# A nanobody against the sheet and helix of Rpo11

This site posed a mixed chemical problem. Aromatic and aliphatic side chains lay exposed on a β-sheet, bordered by lysines, glutamates and a helix, with backbone groups open to hydrogen bonding. A binder had to cover the greasy part without stranding the polar groups around it. The target was DNA-directed RNA polymerase subunit Rpo11 from Candidatus Parvarchaeota, and the binder was a 118-residue nanobody. Every structure and binding effect described here was computed, and none was measured.

Target sequence: MMEIKVLEKEDSSIKFRVQGGTQSVLNLIKEEADSFDNVTFAGFVMEHPLEKSSIFVIKTDGKDAEKTLKKIIEKTESDLKEAKKELNALFK

Starting nanobody: QVQLVESGGGLVQPGGSLRLSCVDSRSISSGYIKNWYRQAPGKERELVAALFGGDDTLYADSVKGRFTISRDNAKNTVYLQMRDLKPEDTAVYYCNLQSVKTGQRTPWGQGTQVTVSS

Structure prediction before any mutation:
């Protein structure tokens, strides 16, 4: 079970801990973040390599870091839901 | 794959200071996250400090206000300035660079021992 805790929240920067997330999931969120024009930096580091604790940093060029993070997560969810829908249609 | 070499460790009394360093040409690049980790006996390796992209930094709660990560582009060096050292800071400290694009990390080096003892 993946858990998220916000560590720092500023107008143009948000840092959050991801507990229990696989590297594949973190990379997916990073790739989605990089697709947003207003995202100036997206990346994560392993806080505790063996305990799957990572810290993610998102920075934006405006005072919209929190809003942008929400959009990134929503887009990630939407992309996955669309992929599921397309696969289900193919295999019916 | 070439290991990084950490230096600057030693034996120090509580309240003392040390500056650790690690030299690598990638340390000046915003495409690499510059990290310091430490490992105390019987514990897993843990992140101490990270320097992202430009000048954005991240510190473990246990070291905030006492440790400072920095870089010197002219010397291709990443530093960890440690102040107000405590016995619980005793550990082997490791420098590690991580590609922002791929997530690939440099191999762990031998580290540098920091011992804080009265």
């Amino acid at each position: 079970m993946m858990e998220i805790k916000v560590l720092e929240k500023e107008d143009s920067s948000i840092k959050f801990r991801v507990q229990g997330g696989t590297q594949s999931v973190l990379n997916l969120i990073k790739e989605e973040a990089d697709s947003f024009d207003n995202v100036t930096f997206a990346g994560f580091v392993m806080e505790h390599p063996l305990e799957k604790s990572s810290i993610f940093v998102i920075k934006t060029d405006g005072k919209d870091a929190e809003k942008t993070l929400k959009k990134i997560i929503e887009k990630t969810e939407s992309d996955l839901k669309e992929a599921k829908k397309e696969l289900n249609a193919l295999f019916k | 794959q070439v290991q990084l070499v950490e230096s600057g460790g030693g034996l120090v009394q509580p309240g003392g200071s040390l500056r650790l360093s690690c030299v690598d040409s990638r340390s000046i690049s915003s495409g690499y996250i510059k990290n310091w980790y430490r490992q105390a006996p019987g514990k897993e390796r843990e992140l101490v400090a990270a320097l992202f992209g430009g000048d954005d930094t991240l510190y473990a709660d246990s070291v905030k206000g006492r440790f400072t990560i920095s870089r010197d582009n002219a010397k291709n060096t990443v530093y960890l300035q440690m102040r107000d050292l405590k016995p619980e800071d005793t550990a082997v400290y490791y420098c590690n660079l991580q590609s922002v694009k791929t997530g690939q990390r440099t191999p762990w080096g031998q580290g540098t021992q920091v011992t804080v003892s009265s």

Numbering runs sequentially along each chain and follows no antibody scheme. At the start, binder Ile33 (CDR1), Phe52 and Leu58 (CDR2), and Val100 (CDR3) covered a patch formed by target Phe41, Val45, Ile55 and Val57. Binder Asp56 paired with target Lys15 and Lys59, while framework Tyr37 and Leu47 and CDR3 Gln98 hydrogen-bonded to the target's backbone. Each mutant was made from the best design so far, called the parent, and all mutations were in the binder.

## CDR2 on the sheet face

Introduced into the starting design, Ser29Asp, Gly53Tyr and Arg105Pro boosted predicted binding. Gly53 had only grazed target Phe41, whereas the tyrosine packed against it, plausibly covering an exposed ring. Position 29 in CDR1 made no lasting contact either way. Pro105 in CDR3 gave up the arginine's contact with target Met46, and binder Thr57 lost its backbone hydrogen bond to target Lys15. The share of each mutation was unresolved, and all three were carried forward.

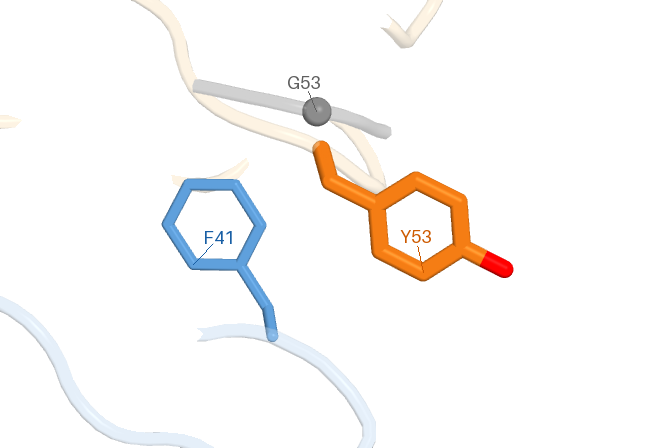
Gly53Tyr beside target Phe41, with the old side chain in gray, the new one in orange and target residues in blue. Dashes in these pictures mark polar contacts in a single prediction; the text goes by what most predictions agree on, which may be fewer bonds.

The affinity prediction for Leu58Thr was an improvement over the parent. Threonine kept the leucine's packing on target Ile55 and added a hydrogen bond to target Lys15. A residue with both a methyl and a hydroxyl seemed to suit this border between grease and charge. Binder Phe52 also reached Ile55, and framework Glu44 and Glu46 gained contacts with target Leu50 and His48, respectively. This mutant became the parent.

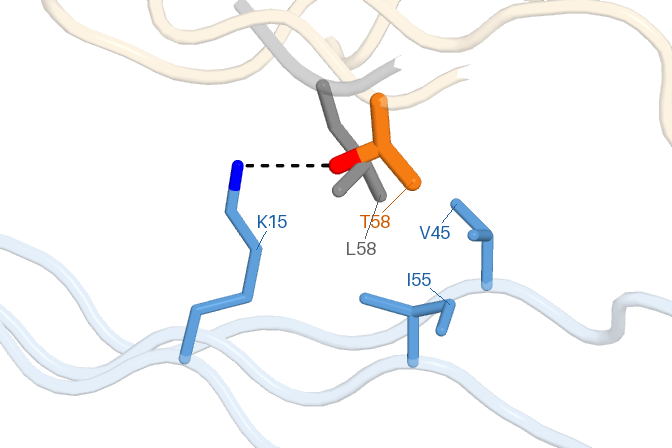
Leu58Thr with target Lys15, Val45 and Ile55.

## CDR3 between helix and strand

What Val100Asn, Gly103Thr and Gln104Glu produced was much weaker predicted binding. Asn100 kept the valine's backbone hydrogen bond to target Lys30 but lost its packing on target Phe41. Thr103 merely brushed target Asn27, position 104 remained without a steady partner, and binder Phe52 came off target Ile55. Nonpolar contact had apparently been surrendered for little return.

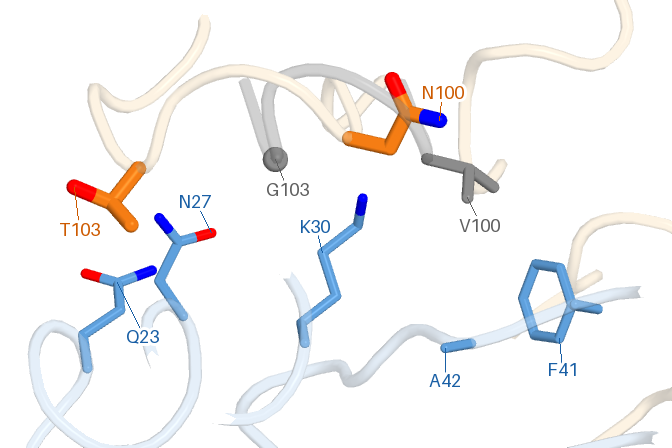
Val100Asn and Gly103Thr near target Asn27, Lys30, Phe41 and Ala42.

Ser30Asp, Ser99Asp, Val100Asn and Gly103Thr were evaluated together, and the mutant was a tighter predicted binder than the parent. This time Asn100 retained both of the valine's contacts and added a hydrogen bond to the backbone of target Ala42. Thr103 packed on target Lys30 and Phe44, where glycine had held nothing. Positions 30 and 99 had no steady target contact before or after. The same pair at 100 and 103 had thus behaved differently in different company, perhaps because the aspartates, or keeping Gln104, altered how the loop sat. All four mutations entered the parent.

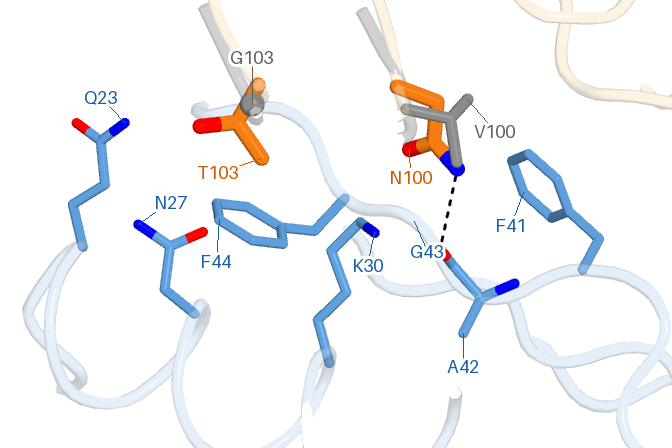
Val100Asn and Gly103Thr with target Lys30, Phe41, Ala42 and Phe44.

The combination of Tyr53Leu, Asn100Val and Thr103Gly was predicted to be affinity-reducing. Leucine still packed on target Phe41, but the two reversions removed the hydrogen bond to target Ala42 and the packing on target Lys30 and Phe44. A new contact between binder Ile33 and target Gly43 did not make up the difference. This fitted a useful role for the CDR3 pair, although the change at 53 could also have contributed.

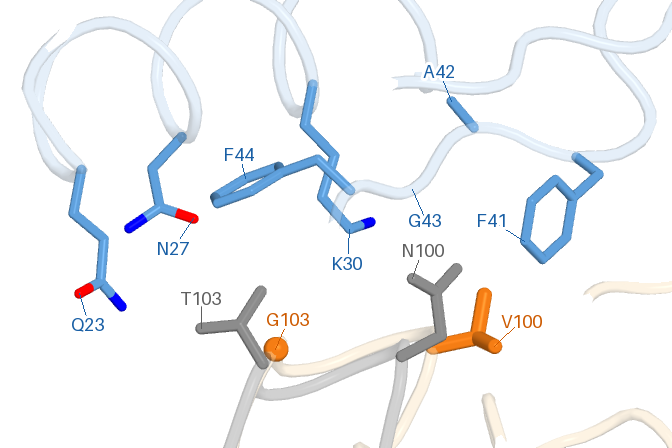
Asn100Val and Thr103Gly with target Lys30, Phe41, Ala42 and Phe44.

## The hydrophobic patch and its lysines

The binder was given Ala50Pro, Phe52His, Tyr53Ser and Asp56Asn, and the outcome was a steep decline in predicted binding. The mutant could not be placed on the target with confidence, so its contacts were unknown. In the parent, Ala50 had grazed target Val45, Phe52 had spanned the patch, Tyr53 had covered target Phe41, and Asp56 had paired with target Lys15 and Lys59. The mutations removed hydrophobic surface and a charge together, and proline may also have strained the strand.

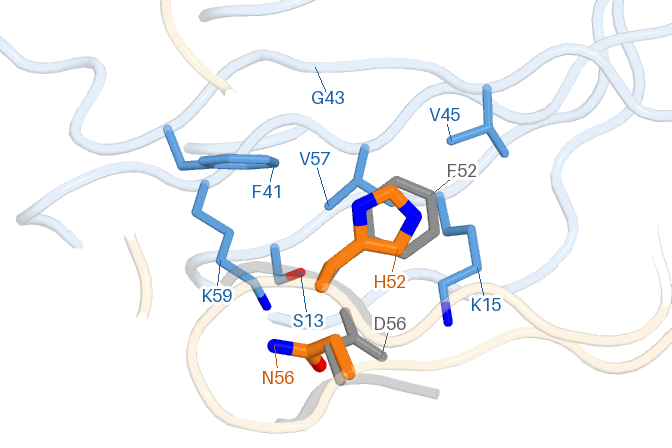
Phe52His and Asp56Asn, laid onto the parent's pose, with target Lys15, Phe41, Val45, Val57 and Lys59.

Swapped into the parent, Phe52Met, Tyr53Arg, Asp56Pro and Thr103Tyr severely impaired modelled binding. Methionine stayed on most of the patch, exchanging target Ile55 for Phe44, and Tyr103 kept the threonine's partners. However, Arg53 scarcely met target Phe41, and binder Ile33 lost it. Pro56 packed on target Phe41 and Lys59 but could form no salt bridges. Removing an acid and adding a base beside the target's lysines was a likely part of the cost.

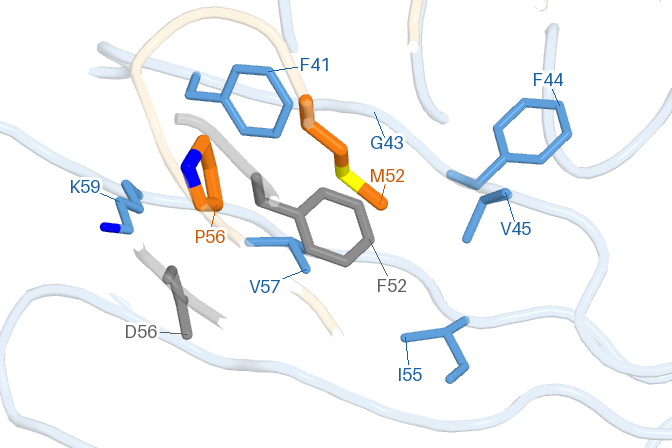
Phe52Met and Asp56Pro with target Phe41, Val45, Ile55, Val57 and Lys59.

For Asn35Pro in CDR1, the affinity prediction was a decline from the parent. Both residues made only glancing contact with target Val45. Elsewhere, binder Ile33 and Phe52 gained target Gly43 and Phe44, respectively, while binder Thr103 lost Phe44. The effect was probably indirect, perhaps through the way position 35 supported the neighbouring loops.

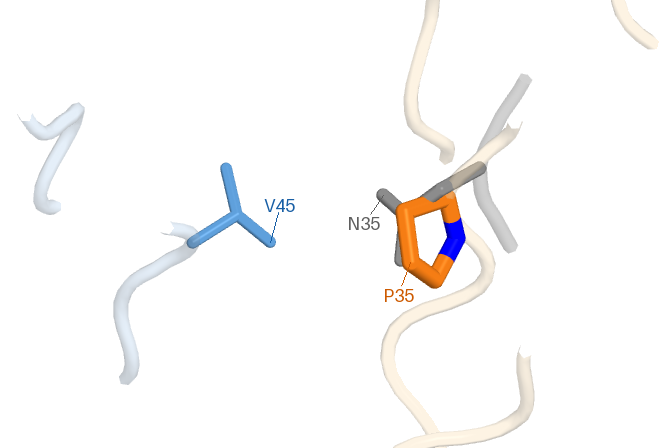
Asn35Pro beside target Val45.

Ile33Leu, Asp56Glu and Asn100Ala produced far weaker predicted binding. Leu33 left target Phe41 and Val45 and only skimmed Phe44. Glu56 touched target Val57 and kept the salt bridge to Lys59, but lost the one to Lys15. Ala100 lost the asparagine's hydrogen bonds and packing, barely reaching target Lys30. A new salt bridge from binder Lys64 to target Glu8 did not rescue the mutant. Even the conservative swaps had changed partners, suggesting that branching and length mattered here.

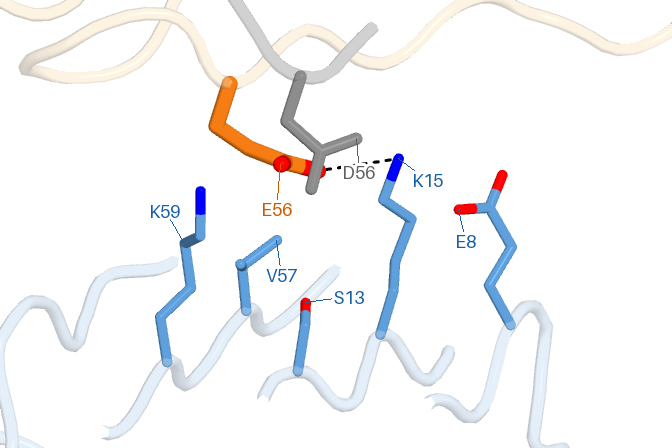
Asp56Glu with target Glu8, Lys15, Val57 and Lys59.

Tyr53Gly was evaluated alone, and the mutant was predicted to bind more loosely than the parent. Packing on target Phe41 dwindled to a light touch, though binder Asp55 gained a salt bridge to target Lys59 and binder Phe52 reached target Phe44. This reversion isolated a contribution from the tyrosine, probably owed in part to its cover of Phe41.

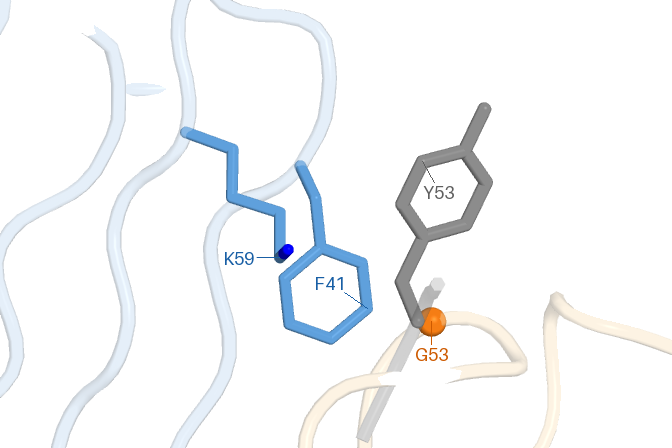
Tyr53Gly with target Phe41 and Lys59.

Ile33Leu, Asn35Asp, Phe52Leu and Thr57Arg were together computed to be strongly affinity-reducing. No reliable binding pose emerged. The parent's Ile33 and Phe52 had both packed on target Phe41 and Val45, so two neighbouring supports had been reshaped at once. The mutations also put an acid where Asn35 had grazed Val45, and a base where Thr57 had a backbone hydrogen bond to target Lys15, a bond present again in this parent. Any of these could have contributed.

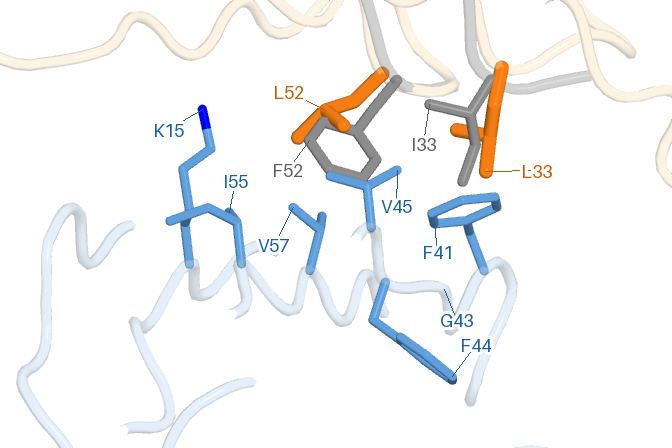
Phe52Leu and Ile33Leu, laid onto the parent's pose, with target Phe41, Val45, Ile55 and Val57.

## The patch and its polar rim

The mutations Tyr53Ser, Thr58Val, Asn100Val and Thr103Ser led to a large decline in predicted binding. Val58 kept the threonine's packing but could not hydrogen-bond to target Lys15, and Val100 lost the bond to target Ala42. Ser53 still touched target Phe41 and gained a backbone hydrogen bond to Lys59. Ser103 held target Phe44 but traded packing on Lys30 for a bond to Asn27. Binder Phe52 also left target Ile55. The new hydrogen bonds evidently did not offset what had gone.

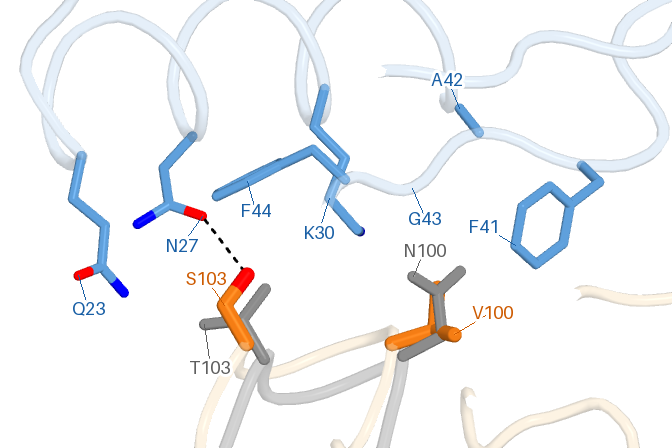
Asn100Val and Thr103Ser with target Asn27, Lys30, Phe41, Ala42 and Phe44.

Placed in the parent, Asn35Gln impaired predicted binding. The longer amide packed on target Val45, which asparagine had only grazed, and binder Ala50 did so too. As with proline at 35, binder Phe52 gained target Phe44 while binder Thr103 lost it. Both substitutions may have disturbed how the loops were seated, and closer contact with Val45 brought no net benefit.

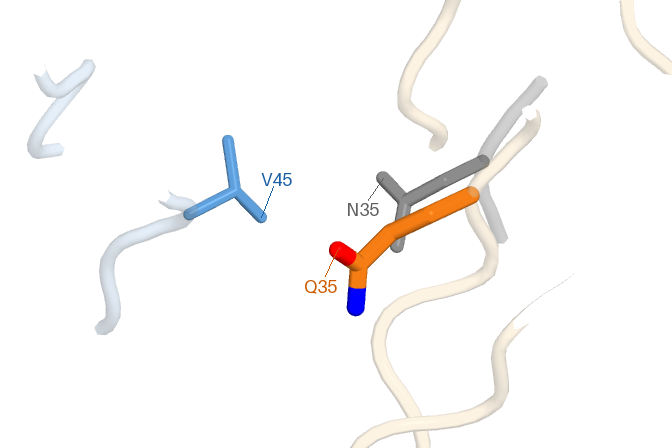
Asn35Gln beside target Val45.

The affinity prediction for Tyr53Phe, Thr58Val, Asn100Val and Thr103Gly was a sharp drop from the parent. Phe53 stayed on target Phe41 and reached Lys59. However, the hydrogen bonds from position 58 to target Lys15 and from position 100 to target Ala42 disappeared, as did the packing at 103 and the contact of binder Phe52 with target Ile55. Since valine nearly matches threonine in shape, the result was consistent with a role for the hydroxyl at 58, without isolating it.

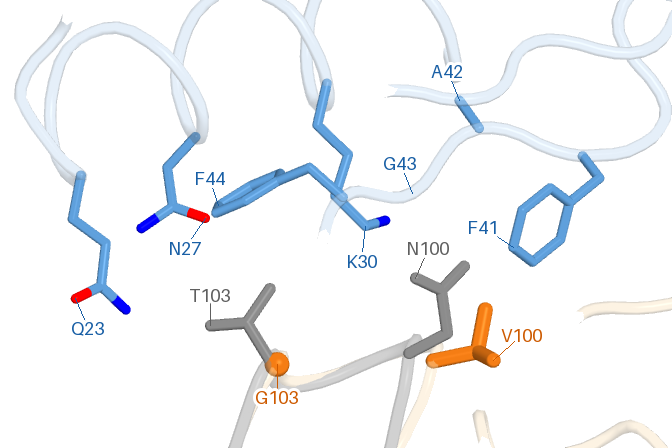
Asn100Val and Thr103Gly with target Asn27, Lys30, Phe41, Ala42 and Phe44.

What Thr57Ile produced was weaker computed binding. The hydrogen bond to target Lys15 came from this CDR2 residue's backbone and survived. Binder Thr103 lost target Phe44, but the local contacts did not explain the decline.

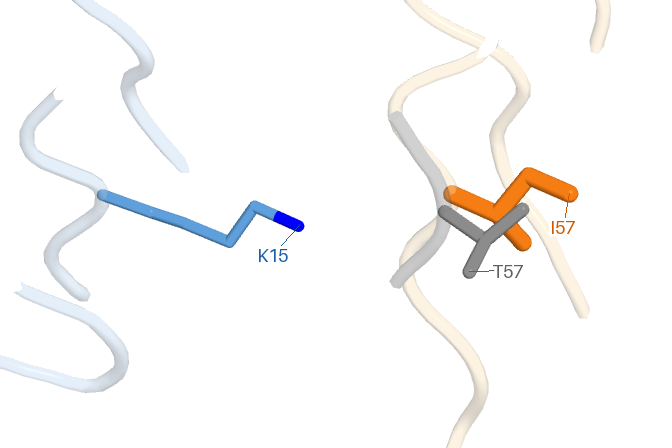
Thr57Ile beside target Lys15.

With Asn35Asp, Phe52Leu, Tyr53Trp and Thr103Ala, the mutant was a much looser predicted binder than the parent. Leu52 held target Phe41 and Val57 but no longer reached Val45 or Ile55, suggesting that it was too small to span the patch. Trp53 packed on target Phe41 and Lys59, and Asp35 still only grazed Val45. Ala103 lost its hold on the target, and binder Gln98 lost its hydrogen bond to the backbone of target Phe44.

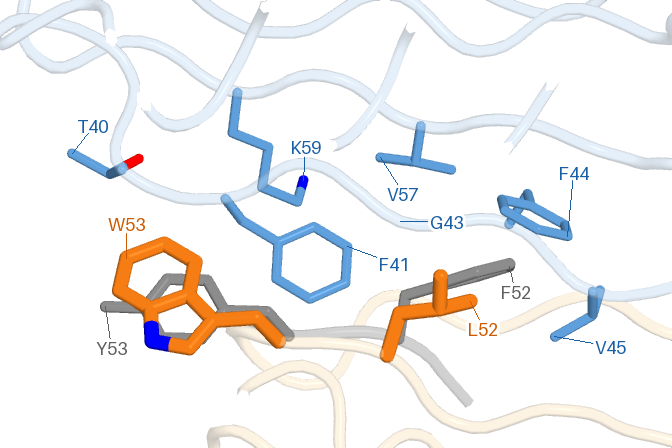
Phe52Leu and Tyr53Trp with target Phe41, Phe44, Val45, Val57 and Lys59.

Asn100Leu was predicted to be affinity-reducing. Leucine, similar in size, kept the packing on target Phe41 and the backbone hydrogen bond to target Lys30, but could not bond to the backbone of target Ala42. Binder Thr103 also lost target Phe44. This single mutation supported the inference that the amide mattered in this parent's CDR3.

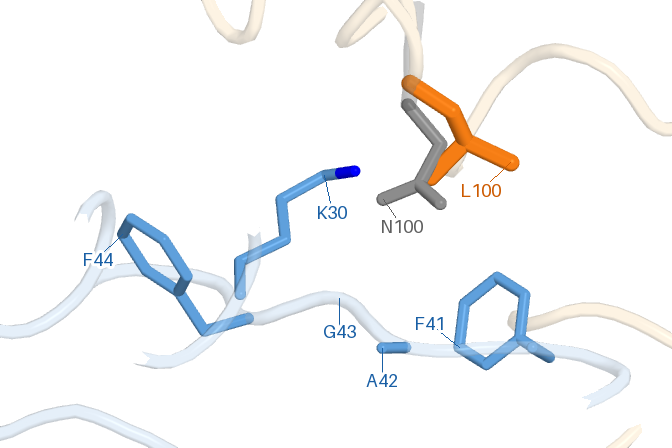
Asn100Leu with target Lys30, Phe41, Ala42 and Phe44.

The binder was given Tyr53Phe, and the outcome was a decline in predicted binding. The ring still packed on target Phe41, and binder Phe52 gained target Phe44. Tyrosine's hydroxyl had shown no steady hydrogen bond to the target, so the contacts left its advantage unexplained.

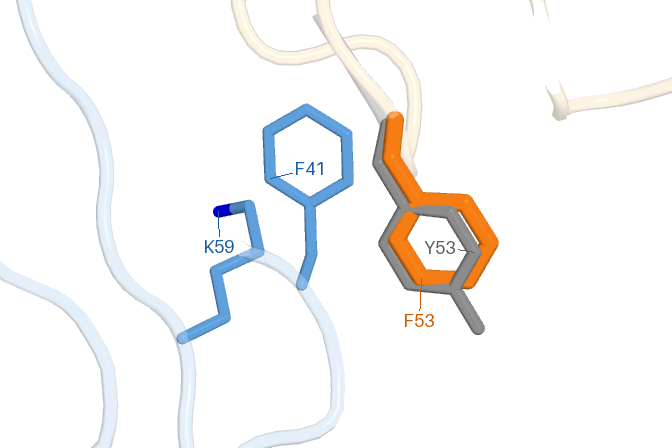
Tyr53Phe with target Phe41 and Lys59.

Swapped into the parent, Phe52Asn, Tyr53Trp, Asn100Asp and Thr103Ile greatly impaired predicted binding. The model found no dependable arrangement for the complex. Asparagine replaced the ring that had spanned the patch, and aspartate lacked the donor that had presumably served the backbone of target Ala42. Both were plausible liabilities, but they could not be separated from the bulkier residues at 53, formerly on target Phe41, and 103, formerly on target Lys30 and Phe44.

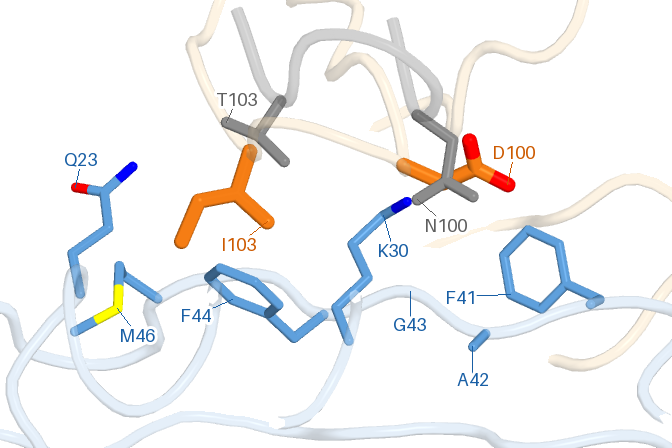
Thr103Ile and Asn100Asp, laid onto the parent's pose, with target Lys30, Phe41, Ala42 and Phe44.

## The whole interface

The best design carried Ser29Asp, Ser30Asp, Gly53Tyr, Leu58Thr, Ser99Asp, Val100Asn, Gly103Thr and Arg105Pro. It was predicted to bind far better than the start, with a confidently modelled interface.

Final nanobody: QVQLVESGGGLVQPGGSLRLSCVDSRSIDDGYIKNWYRQAPGKERELVAALFYGDDTTYADSVKGRFTISRDNAKNTVYLQMRDLKPEDTAVYYCNLQDNKTTQPTPWGQGTQVTVSS

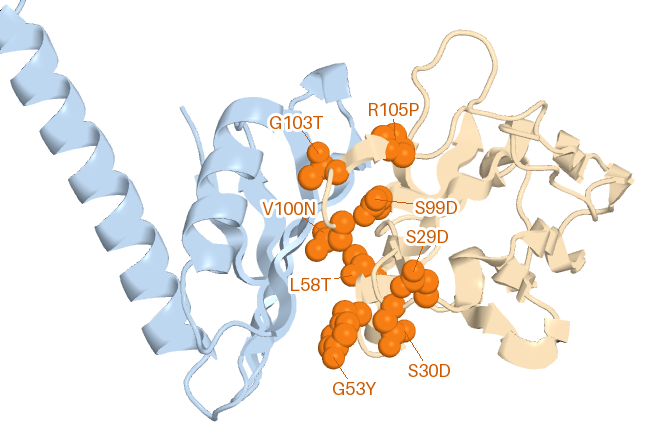
The final complex, with the target in pale blue, the binder in pale orange and side chains that differ from the start as orange spheres.

The predictions favored a hydrophobic centre, with binder Phe52 across target Phe41, Val45, Ile55 and Val57, flanked by binder Ile33 and Tyr53. Tyrosine at 53 outperformed both glycine and phenylalanine in single mutants. The case for Ile33 and Phe52 rested on contacts and combined mutations only.

At the rim, they favored short side chains matched to particular partners: binder Asp56 between target Lys15 and Lys59, Thr58 joining target Ile55 and Lys15, Asn100 bonding to the backbone of target Ala42, and Thr103 on target Lys30 and Phe44. The last two worked in the loop that included Asp99 and Gln104, with Asp30 in CDR1. Binder Tyr37, Leu47 and Gln98 supplied hydrogen bonds to the backbone of target Met46, Glu47 and Phe44, respectively.

The predictions disfavored combinations that made position 52 smaller or polar, or that removed or lengthened the acid at 56. They also disfavored nonpolar replacements for Thr57, Thr58 and Asn100 in this design, and proline or glutamine in place of Asn35, despite its slight contact with the target.